Interviewer: The target is an SRPBCC family protein from Actinomycetes: MHTTIACIIVCKSLRQKGTLMRRVYVSTIFDQPIDVVWASLGDFHRVDKWIRIVHASSVEGAGTEQLPTIGSIRRLTVGEDRHTTRERLVSYDSRARRMTYDLPDAPPFGMTEYLGTIHAVPVTDSHKTFVEWYGQYTCASADEAPTIEDKLRGIYTVFLGDLRDHLTEMASVTPVA
The starting minibinder is: MSRRLRRALDVLIQQLPIYLAEEVEDYREAVRDARAGRSEESLGEVRERFIEGVLQIFANFAENVDWAIKMFGRKDDDR

Designer: Every structure and binding outcome here is computed, with nothing measured.

Interviewer: What does R4Q do in the binder's first helix?

Designer: It is predicted to bind far better. R4 forms a salt bridge with target D162 but sits near the target's positive R52. Glutamine still packs against R52, V158 and D162 and hydrogen-bonds to D162, so the gain probably comes from removing repulsion. This becomes the parent sequence.

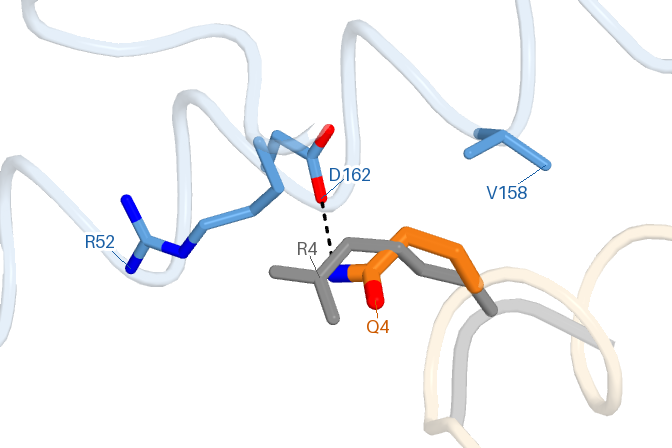
R4Q beside target R52, V158 and D162, with the old side chain gray, the new orange and the target blue. Throughout, dashed lines are the polar contacts of just the one model drawn; the description keeps to bonds found in a majority of the models.

Interviewer: What about Q4D, R7H, V11N and L12N together?

Designer: That mutant ranks far lower, with no reliable placement on the target. Aspartate may repel target D162, histidine is unlikely to keep R7's salt bridge to D165, and the asparagines replace hydrophobic packing residues. No single replacement can be blamed.

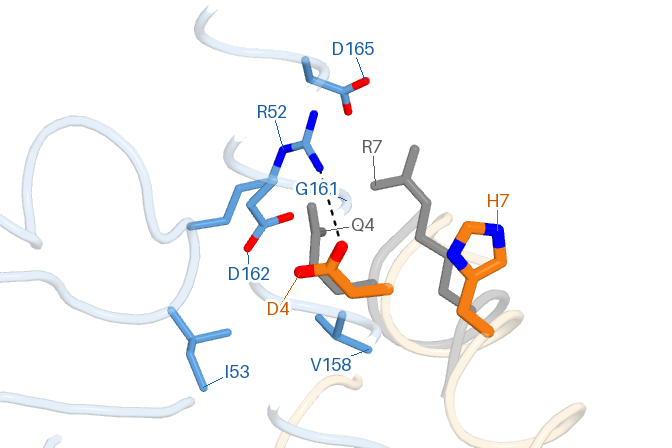
Q4D and R7H near target R52, V158, D162 and D165.

Interviewer: And V11L, Y19F, E63L and F72I?

Designer: These are predicted to be very damaging, leaving the binding mode uncertain. They remove the hydroxyl Y19 offers target D150 and the charge E63 pairs with target K151, while reshaping hydrophobic contacts at 11 and 72. Any of these could matter.

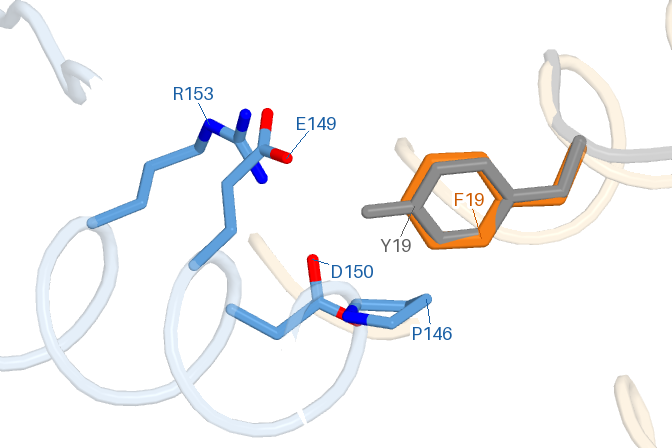
Y19F, overlaid on the parent's pose, near target D150 and R153.

Interviewer: How does N60Y fare in the second helix?

Designer: It ranks far lower. Like asparagine, tyrosine touches target T147, and it adds hydrogen bonds to D150 and the P146 backbone. But binder Q15 loses its packing against target R153, and binder N64 its hydrogen bond to K151. The bulky ring may displace more valuable contacts.

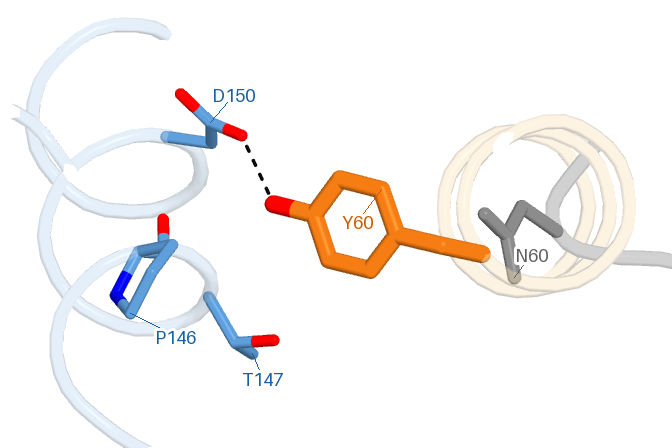
N60Y with target P146, T147 and D150.

Interviewer: Suppose we combine R7Q, A8D, Q15F and E63N.

Designer: Predicted binding is far weaker, and no convincing complex emerges. The set gives up salt bridges to target D165 and K151, puts a charge near hydrophobic V158, and sets a ring beside R153. Their separate effects are unknown.

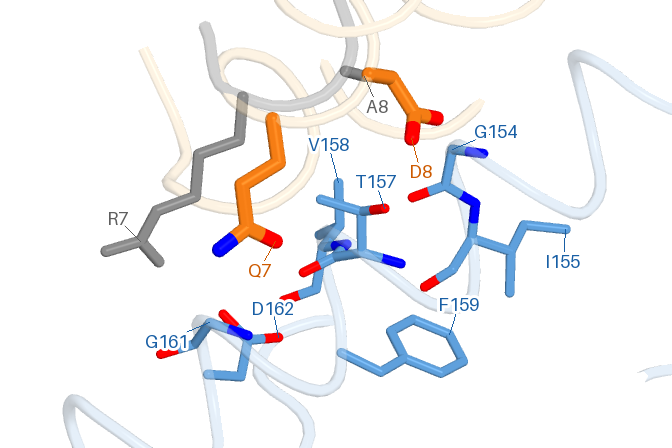
R7Q and A8D, overlaid on the parent's pose, near target T157, V158 and G161.

Interviewer: What happens with R7Q, Y19R, E40D and D66A?

Designer: This mutant is predicted to bind better and becomes the parent sequence. Y19 hydrogen-bonds to target D150, whereas R19 forms salt bridges with E149 and D150, despite nearby R153. Q7 leaves target G161 and D165 to pack on T157 and V158, while binder R3 gains hydrogen bonds to the V158 and G161 backbone. Positions 40 and 66 make no lasting contact. The replacements share the credit.

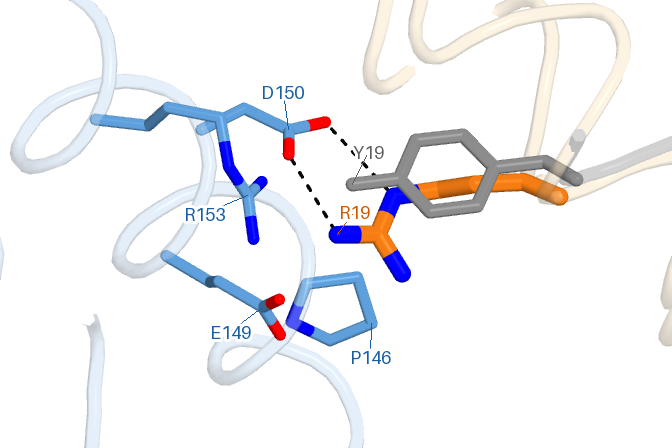
Y19R with target P146, E149, D150 and R153.

Interviewer: What if Q7R alone restores that arginine?

Designer: The mutant ranks far lower and has no dependable pose, so glutamine matters in this parent sequence. Arginine works here in earlier designs, but may now compete with binder R3 around target G161 and D165.

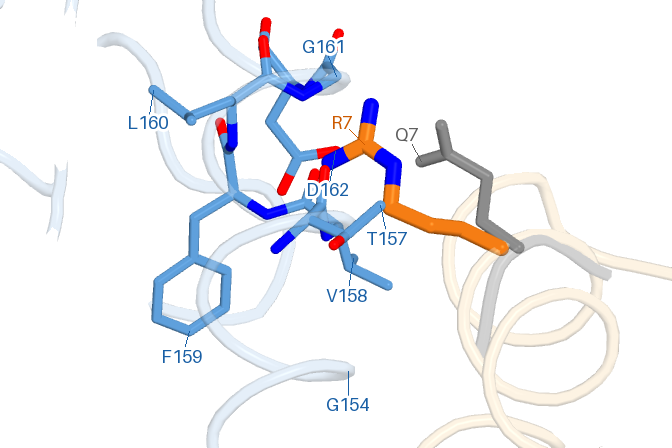
Q7R, overlaid on the parent's pose, near target T157, V158 and G161.

Interviewer: What about R3P, near the start of the first helix?

Designer: It is predicted to be damaging. R3 forms salt bridges with target D162 and D165 besides its backbone hydrogen bonds. Proline has neither the charge nor a hydrogen-bond donor, and loses steady contact.

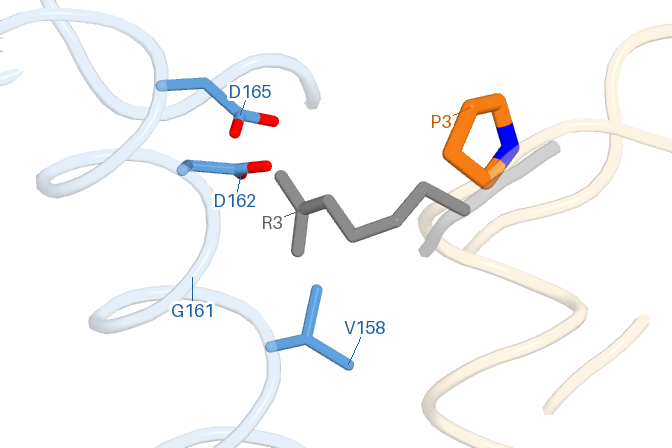
R3P with target V158, G161, D162 and D165.

Interviewer: And Q4Y, Q15T, N64K and K75E as a set?

Designer: They are predicted to bind much more weakly, with no trustworthy docking. Q4, Q15 and N64 hydrogen-bond to target D162, R153 and K151 respectively, and the replacements may break those bonds. K64 and E75 could also meet like charges at target K151 and E80.

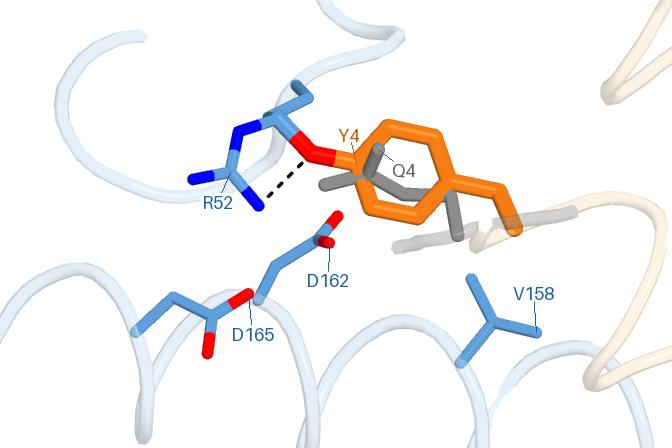
Q4Y with target R52, V158, D162 and D165.

Interviewer: How does R3K compare with the parent sequence?

Designer: It ranks lower. Lysine keeps the salt bridge to target D165 but loses D162 and the backbone bonds, and binder Q7 slips off V158. Charge alone seems insufficient, since arginine's broad guanidinium group can engage several partners at once.

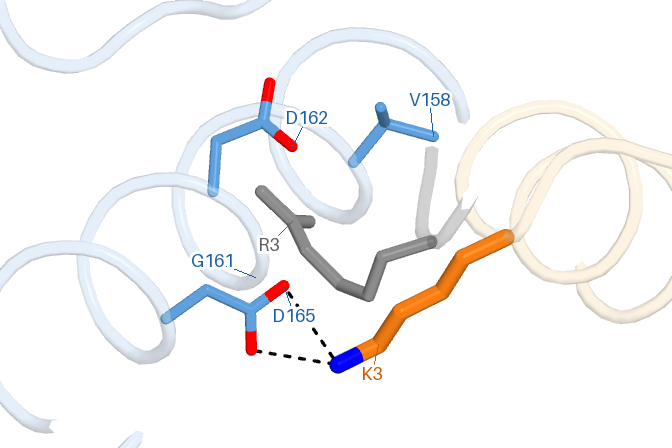
R3K with target V158, G161, D162 and D165.

Interviewer: What does N60M do?

Designer: It is predicted to be tolerated, with no real gain, so N60 stays. Asparagine now only grazes target D143 and T147, while methionine packs on P146 and T147. Its flexible chain may fit where tyrosine's rigid ring is disruptive.

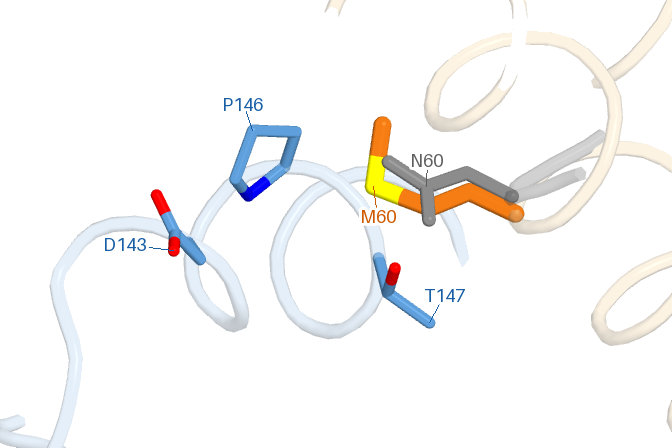
N60M with target D143, P146 and T147.

Interviewer: And R74Y, in the loop after the second helix?

Designer: The ranking is about level, and R74 stays. Tyrosine removes a positive charge near target R52 and packs against E80. Repulsion may cost less in a loop that can move.

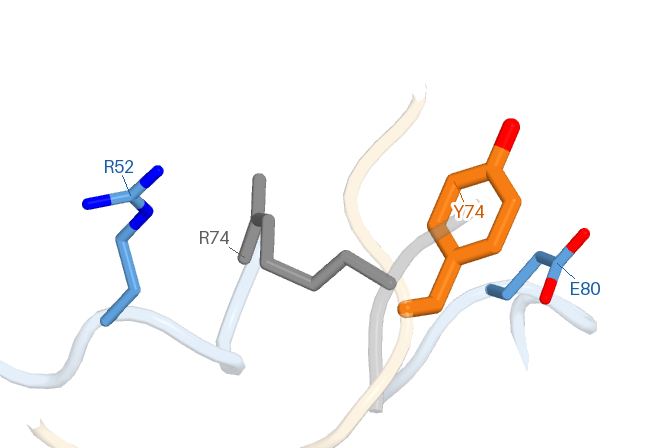
R74Y with target R52 and E80.

Interviewer: What about P17A, within the first helix?

Designer: It is predicted to be advantageous and becomes the parent sequence. Neither residue steadily touches the target, but binder Q15 gains a hydrogen bond to target D150, and binder R19 no longer sits close to R153. Proline disrupts helices, so alanine may position these neighbors better.

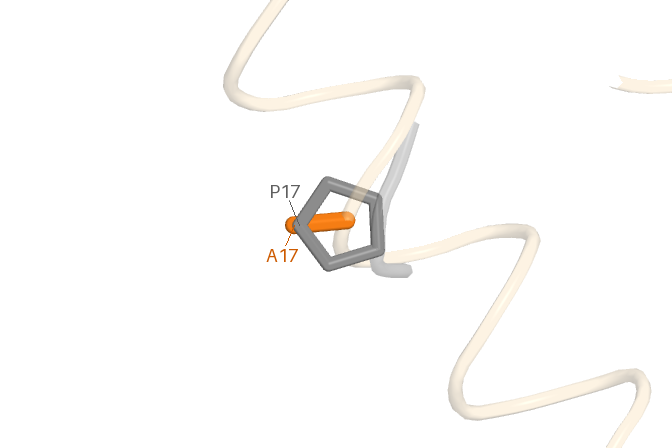
P17A on the binder, with no target residue close enough to draw.

Interviewer: How does Q15H fare?

Designer: It is predicted to bind worse. Glutamine's amide donates and accepts hydrogen bonds, linking target D150 and R153. Histidine keeps only R153, and binder R19 again approaches that positive charge. Both shifts plausibly contribute.

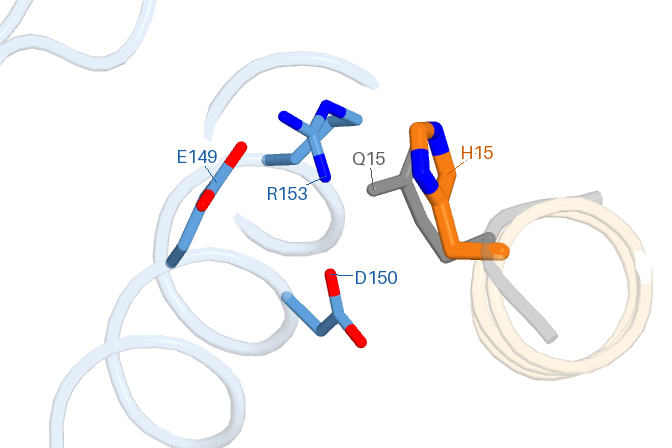
Q15H with target E149, D150 and R153.

Interviewer: And R79Q, at the binder's C-terminus?

Designer: It ranks about the same and is not kept. R79 rests against target R52 despite their like charges, while glutamine makes no steady contact. Lost packing may offset the relief.

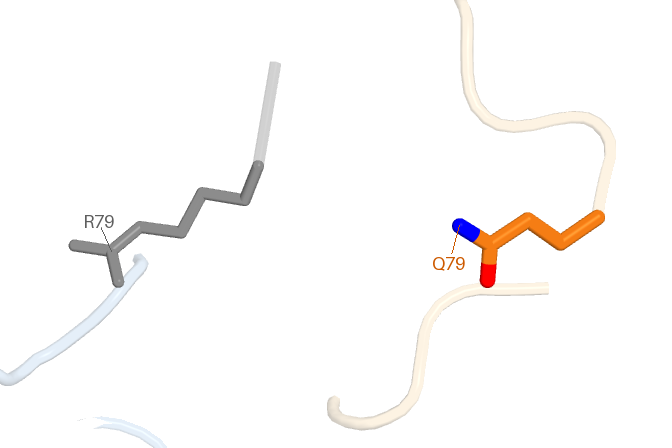
R79Q, with the parent overlaid on the mutant's pose and no target residue close enough to draw.

Interviewer: Which design ranks highest overall?

Designer: The one carrying R4Q, R7Q, P17A, Y19R, E40D and D66A, predicted to bind far better than the start: MSRQLRQALDVLIQQLAIRLAEEVEDYREAVRDARAGRSDESLGEVRERFIEGVLQIFANFAENVAWAIKMFGRKDDDR

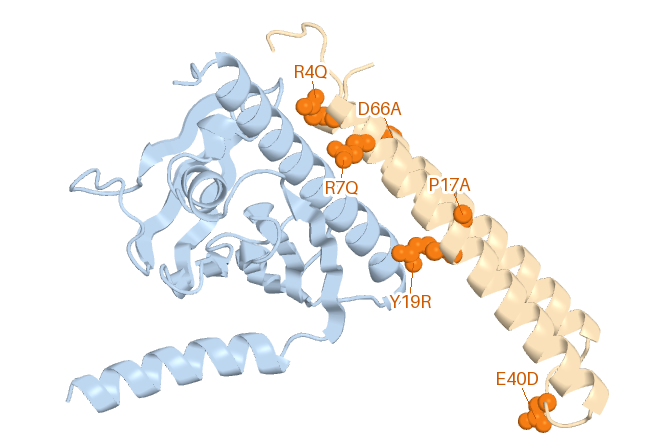
The final complex, with the target pale blue, the binder pale orange and changed side chains as orange spheres.

Interviewer: What does this target want from a binder?

Designer: The predictions favor a proline-free first helix with arginine at 3 for target D162 and D165, and probably at 19 for E149 and D150. They favor glutamine at 4 beside target R52, at 7 against T157 and V158, and at 15 between D150 and R153.

Binder V11 and L12 add packing. On the second helix, E63 and N64 meet target K151, while W67, M71 and F72 cover the hydrophobic patch of I53, F109, I155 and V158. None of these is varied alone, so their roles are less certain.

The predictions disfavor arginine at 4, or at 7 in the later parent sequence, lysine or proline at 3, histidine at 15 and tyrosine at 60. Added contacts seem to help only when the existing hydrogen-bond network holds.